Client: The target is cell division protein SepF from Thermogymnomonas acidicola: MPLFRRRGQEESQREPRRFIDLNDVKVEDEEERPVSYVRVAEVRRTDDLGRVRDLVHSGNIVIVDCTLVSSDEVVLKRIMDEMRIISRDANGDVAGLSKSLFVLTPQGIKIDRNKIRSQV

The starting nanobody is: QVQLVESGGGLVQAGGSLRLSCAASGSTSSIFWMGWYRQAPGKQRDFLAVISDDGGAGYADSVKGRFTISRDNAKNTAYLQMNSLKVEDTAVYYCAAYDLERLSEDYWGQGTQVTVSS

Folding the sequences together gives this model.
């Protein structure tokens, strides 16, 4: 089931933790919280991808913005190579939207390459 | 979906030059980068050069000033001009291509042998 289904919630087996919760709304918040986020990361070199890796492994979609190095083909190639490793290790997906803008998805989310085109 | 065919390898004397070609065929419309790699026996495959479809090129430090990558988009062909060849340039040279929309997939040629004799 998608994470965006109604923010209302199931009252399952969370009671042992909730009895001392100072915020009653938080019980529903945990059930209604997005399990995953879409995050945007500015990346200039492969060292910047450590946090991206952690986010993807935690089930988030990460948009990688390499605009500040878009004229450096070697750096872009190195970043691309690392993103492919992240995607493979997470059993996710990876695609470029442009030369300098990329999307990494976690396990369970695939990128559909059938573009929805503007009508001419 | 994409097939890559390298040509231009062979035997060359140290100090000499050689030009490699890589012709891409098939579903080439989203091929964004083309590149060259080499692999000597017992070693990992080494990156050499990459070129984007707008002509931006980049090189490994080990070959800067000696190798030049170029590309003819009308022919879907990348070239590697190799000058001032050294015995340590002896390797199998591979062409690679990358589909921007499918970065988890890459395409490789079968490789062409370059042998530099002293």
């Amino acid at each position: 089931m998608p994470l965006f289904r109604r923010r209302g919630q199931e009252e399952s087996q969370r009671e042992p933790r909730r009895f001392i919760d100072l915020n009653d709304v938080k019980v529903e918040d945990e059930e209604e919280r997005p399990v995953s986020y879409v995050r945007v990361a500015e990346v200039r070199r492969t060292d910047d991808l450590g946090r991206v890796r952690d986010l993807v492994h935690s089930g988030n979609i990460v948009i990688v913005d390499c605009t500040l190095v878009s004229s450096d083909e070697v750096v872009l190639k190195r970043i691309m190579d690392e993103m492919r490793i992240i995607s493979r290790d997470a059993n996710g997906d990876v695609a470029g939207l442009s030369k300098s803008l990329f999307v990494l998805t976690p396990q369970g989310i695939k990128i559909d390459r059938n573009k929805i085109r503007s009508q001419v | 979906q994409v097939q890559l065919v390298e040509s231009g390898g062979g035997l060359v004397q140290a100090g000499g030059s050689l030009r490699l070609s890589c012709a891409a065929s098939g579903s080439t419309s989203s091929i964004f980068w083309m590149g060259w790699y080499r692999q000597a026996p017992g070693k990992q495959r080494d990156f050499l050069a990459v070129i984007s479809d707008d002509g931006g090129a980049g090189y490994a430090d080990s070959v800067k000033g000696r190798f030049t990558i170029s590309r003819d988009n009308a022919k879907n062909t990348a070239y590697l001009q190799m000058n001032s060849l050294k015995v340590e340039d002896t390797a199998v040279y591979y062409c690679a291509a990358y589909d921007l929309e499918r970065l988890s997939e890459d395409y490789w040629g079968q490789g062409t042998q370059v042998t530099v004799s002293s």

Consultant: Nothing here is measured, as the structures and all effects on binding are computed predictions.

Client: The first step, numbering each chain sequentially, is F32E/E105K. In the binder, F32 of CDR1 rests against target K99, while E105 of CDR3 has no stable partner.

Consultant: The pair is predicted to improve binding and gives us the working design. Binder E32 only grazes target K99, and binder K105 grazes target R84. Binder W33 trades target L76 for K99, binder Y37 and F47 settle against target K77, and binder D106 loses its packing against target R84. Neither replacement can be credited alone.

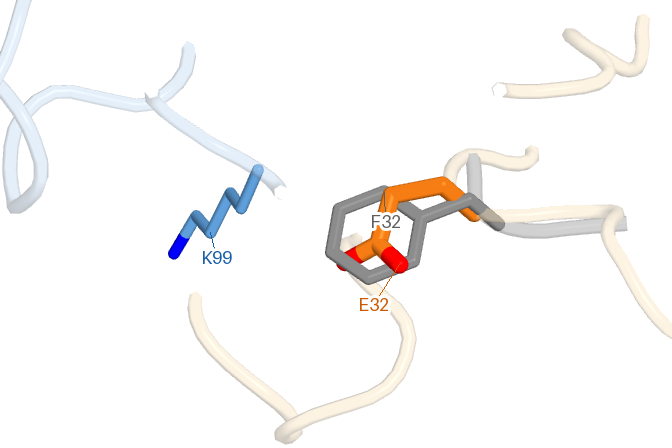
F32E beside target K99, with the old side chain gray, the new one orange and target residues blue. Dashes in these pictures mark polar contacts in a single prediction; the text follows the consensus of the predictions, so the two can differ.

Client: What about R102K in CDR3? The arginine lies against target R113 despite their like charges.

Consultant: It is predicted to impair binding severely, leaving no reliable pose. Lysine keeps the charge, so arginine's flat guanidinium group, which can stack on another arginine, may be what matters.

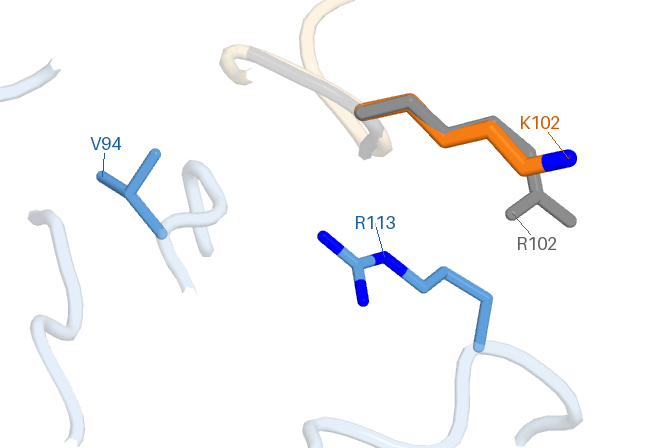
R102K with target V94 and R113.

Client: Next door, binder E101 makes a backbone hydrogen bond to target R113. How does E101I fare?

Consultant: This step is predicted to impair binding greatly, and the complex becomes uncertain. A backbone contact doesn't readily explain that, though isoleucine's branching close to the main chain might distort the loop.

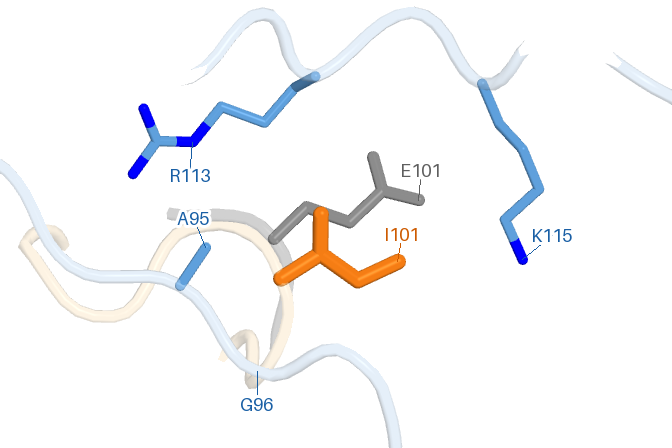
E101I near target A95, G96, R113 and K115.

Client: And Y98M/L100P in CDR3? The tyrosine presses on target M80. The leucine covers target G96 and S98, sharing a backbone-to-backbone hydrogen bond with that glycine.

Consultant: Together they are predicted to impair binding sharply, with no dependable placement. Proline lacks an amide hydrogen and could disrupt the backbone pairing, but either replacement may be responsible.

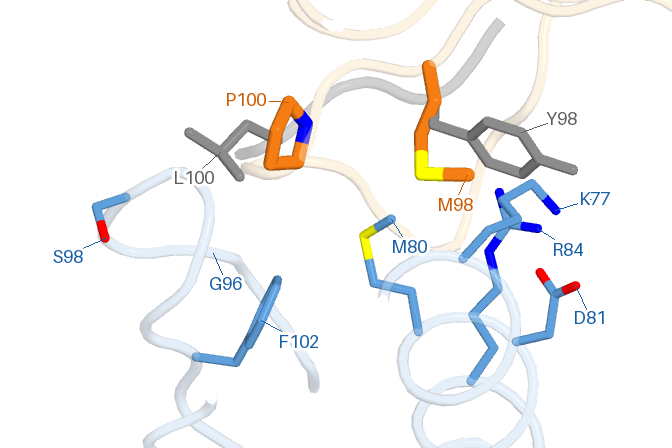
Y98M/L100P with target residues including M80, G96 and S98.

Client: What does A57G/L103K do? Binder A57 in CDR2 brushes target E73. Binder L103 in CDR3 nestles among target M80, V94, A95 and F102, with a backbone hydrogen bond to target R84.

Consultant: It is predicted to impair binding heavily. No trustworthy pose emerges. Burying a charge in that hydrophobic patch is probably costly, although the flexible glycine may contribute.

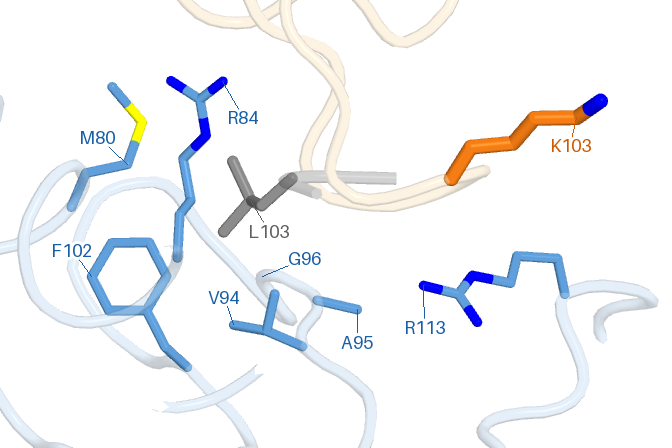
L103K laid onto the earlier design's pose, among target M80, V94, A95 and F102.

Client: Take L100S alone, at the leucine lying over target G96 and S98.

Consultant: Serine is predicted to impair binding strongly, and the binder's position is unresolved. It could still form the backbone bond, which suggests that leucine's side-chain packing matters too.

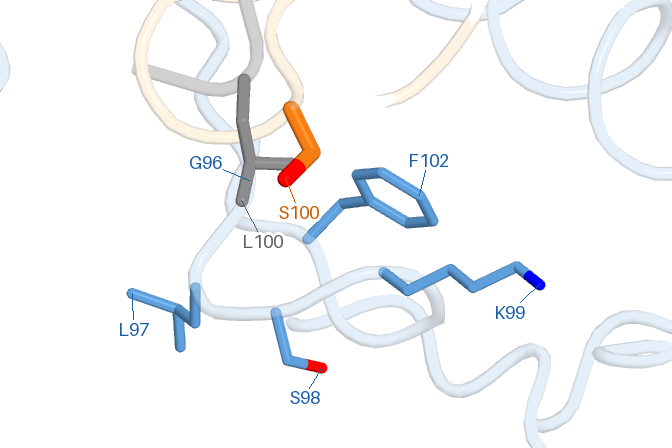
L100S near target G96, L97 and S98.

Client: How about L103W, where the leucine meets target M80, V94, A95 and F102?

Consultant: That is predicted to impair binding drastically, without a convincing pose. Tryptophan is hydrophobic but much bulkier, so the patch seems to select for size as well as nonpolar character.

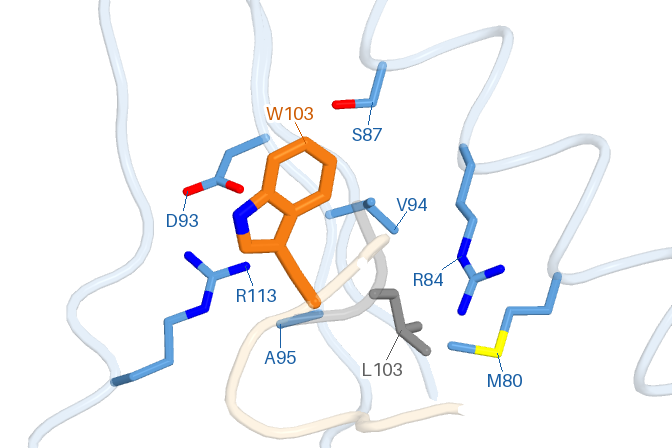
L103W with target M80, R84, V94 and A95.

Client: What happens with Y98N, replacing the ring against target M80?

Consultant: This replacement is predicted to impair binding by a wide margin. The binder shifts, and the asparagine holds no lasting target contact. It is probably too short and polar to substitute for an aromatic ring against methionine.

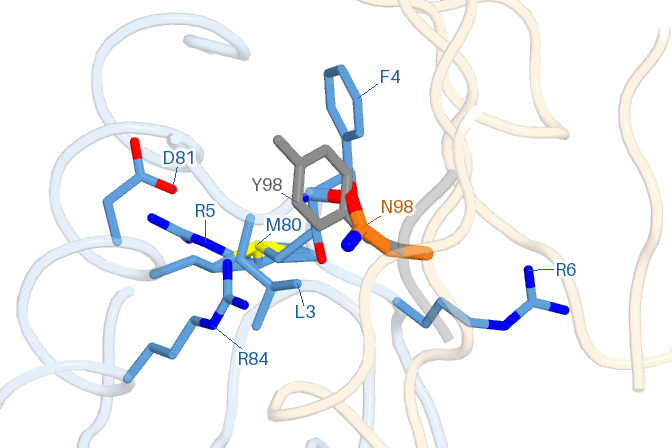
Y98N with target M80, D81, R84 and the stretch from L3 to R6.

Client: G58D/Y98E changes that same tyrosine, plus a CDR2 glycine that skims target E73 and V74. What follows?

Consultant: The combination is predicted to impair binding severely, and no credible complex forms. Losing the ring could suffice, though the new acids might also be repelled by target E73 and D81.

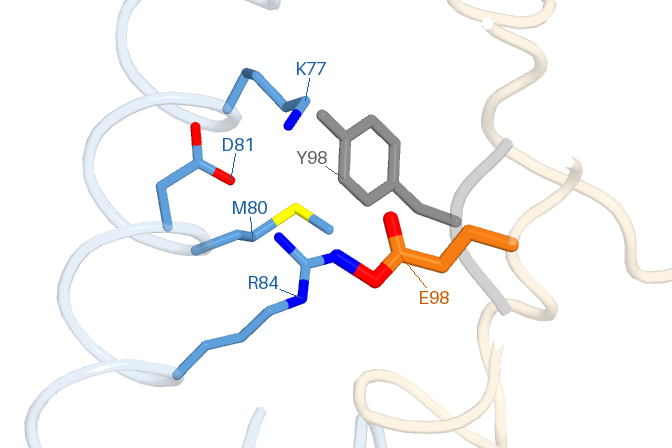
Y98E near target K77, M80, D81 and R84.

Client: Consider L100F/R102S, replacing the leucine on target G96 and S98 and the arginine on target R113.

Consultant: These are predicted to impair binding greatly, leaving the pose in doubt. Phenylalanine may fit poorly and serine cannot stack as arginine can, but their effects aren't separable here.

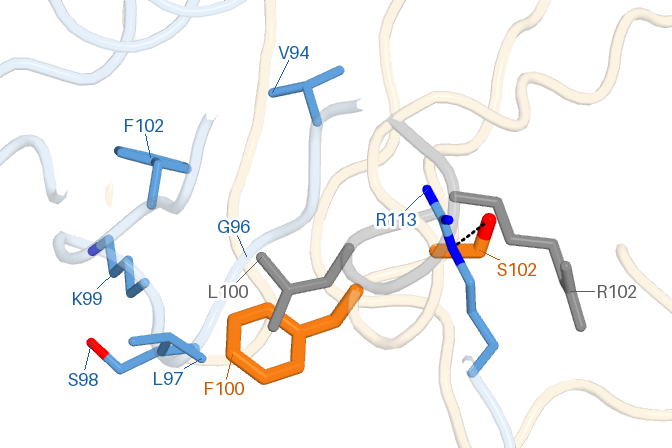
L100F/R102S with target residues including G96, S98 and R113.

Client: And D54Y/D106T? Binder D54 in CDR2 forms a salt bridge with target K99, close to the like-charged target E73. Binder D106 in CDR3 forms one with target R84.

Consultant: The step is predicted to impair binding sharply. The tyrosine leans on target K99, and the threonine hydrogen-bonds to target R84. Binder D53 takes over the bridge to target K99, but binder W33 and Y98 lose their packing on target F102 and M80, respectively. Weaker charge pairing and looser packing plausibly share the blame.

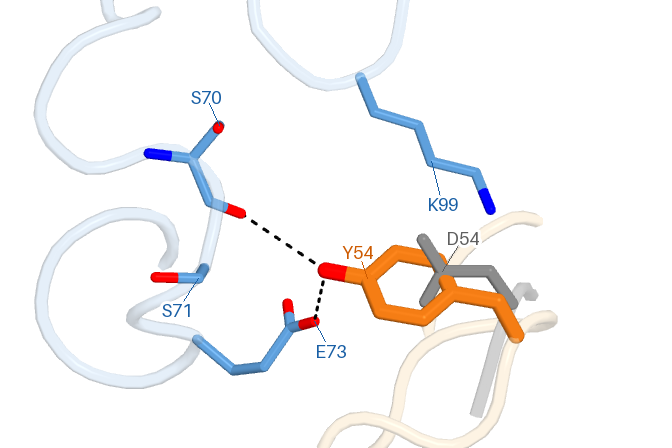
D54Y near target S70, S71, E73 and K99.

Client: What of D54Y/R102K, at the salt bridge to target K99 and the contact with target R113?

Consultant: It is predicted to impair binding heavily, with no well-defined pose. R102K does that alone, so we learn little about D54Y.

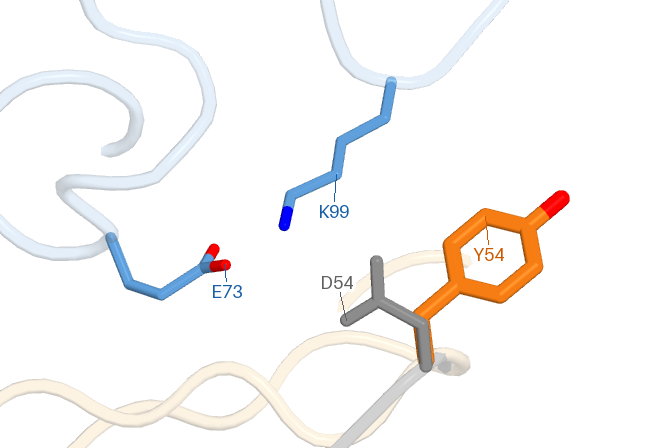
D54Y laid onto the earlier design's pose, beside target E73 and K99.

Client: G58A adds a methyl where the binder lightly meets target E73 and V74. Does it matter?

Consultant: It is predicted to impair binding strongly, and the binder has no assured placement. Those faint contacts don't explain it. Perhaps the position needs glycine's small size or backbone freedom.

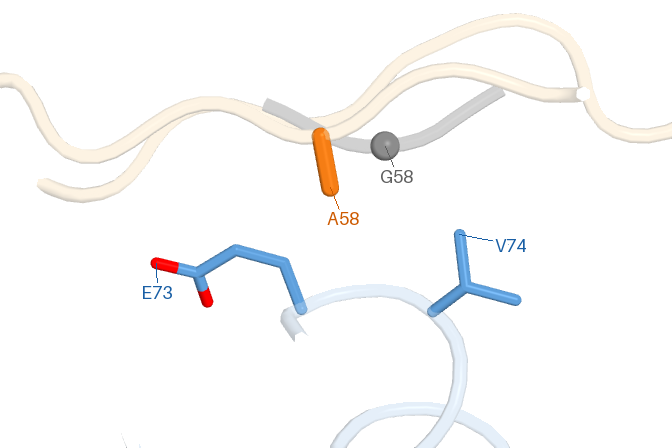
G58A beside target E73 and V74.

Client: How does L100M do at the contact with target G96 and S98?

Consultant: Methionine is predicted to impair binding severely, giving no reliable pose. Hydrophobicity alone appears insufficient, which points to leucine's branched shape. The working design still carries only F32E/E105K.

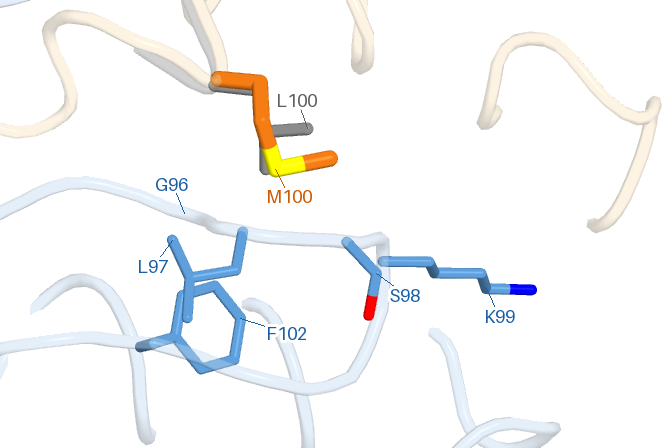
L100M near target G96, S98 and F102.

Client: Back in CDR1, what about E32A? The glutamate only grazes target K99.

Consultant: Alanine is predicted to improve binding greatly, and it joins the working design. It has no persistent target contact itself. Binder D53 gains a salt bridge to target K99 and binder K105 a backbone hydrogen bond to target R84, while binder Y37 loses its packing on target K77. Removing a competing acid may free target K99 to pair with CDR2.

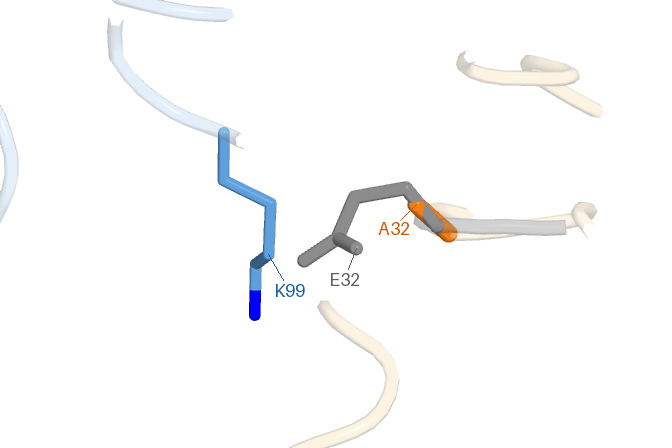
E32A beside target K99.

Client: And E101L/S104D in CDR3? Binder E101 now has a salt bridge to target K115 besides its backbone bond to target R113. Binder S104 lightly contacts target R84, D93 and V94.

Consultant: This pair is predicted to improve binding, and both are kept. The leucine retains the backbone bond but gives up the bridge. The aspartate forms a salt bridge with target R113, despite the nearby acid of target D93. Binder V50, L103 and D106 gain packing on target V74, M80 and R84, respectively, while binder Y98 loses it on target R84. The new bridge may drive the gain, and leucine may suit the loop better than isoleucine, but neither replacement is isolated.

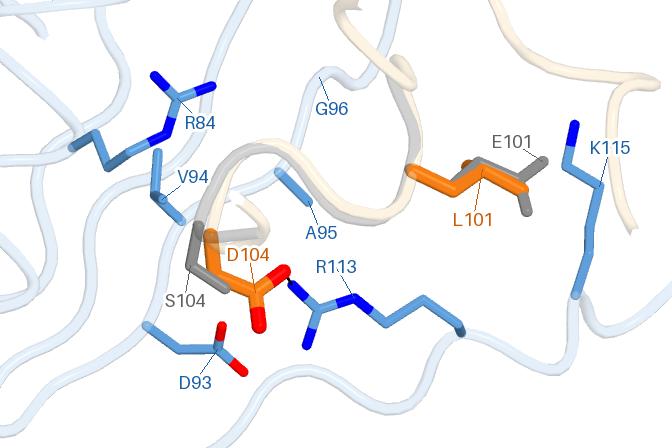
E101L/S104D with target residues including R84, D93, R113 and K115.

Client: Which design is best overall?

Consultant: The one carrying F32A/E101L/S104D/E105K, which together are predicted to improve binding greatly over the start, with a confidently modelled interface: QVQLVESGGGLVQAGGSLRLSCAASGSTSSIAWMGWYRQAPGKQRDFLAVISDDGGAGYADSVKGRFTISRDNAKNTAYLQMNSLKVEDTAVYYCAAYDLLRLDKDYWGQGTQVTVSS

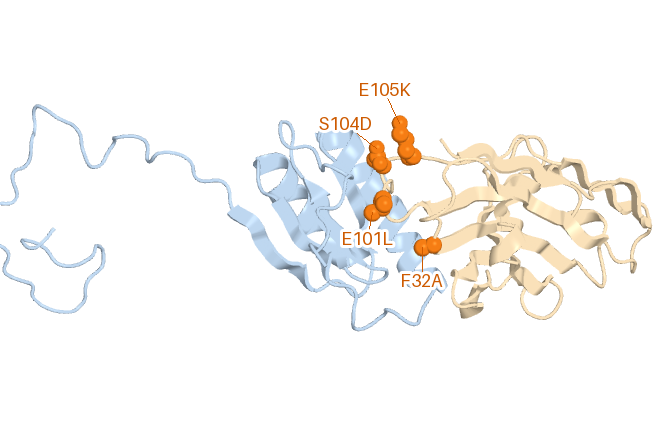
The final complex, with the target pale blue, the binder pale orange and side chains that differ from the start as orange spheres.

Client: So what does this target want from a binder?

Consultant: The predictions favor a closely fitted CDR3: tyrosine at 98 against target M80, leucine at 100 along target G96 and S98, arginine at 102 against target R113, and leucine at 103 in the hydrophobic patch. Around these, they favor binder aspartates at 53 and 54 for target K99, at 104 for target R113 and at 106 for target R84, with small, neutral residues at binder positions 32 and 58.

Binder W33, Y37, F47, V50 and S52 supply modelled packing and hydrogen bonds to the target helix bearing E73, V74 and K77, though no step varies them. The predictions argue against charge or extra bulk at binder position 103, losing the ring at 98, and even conservative replacements at 100 and 102.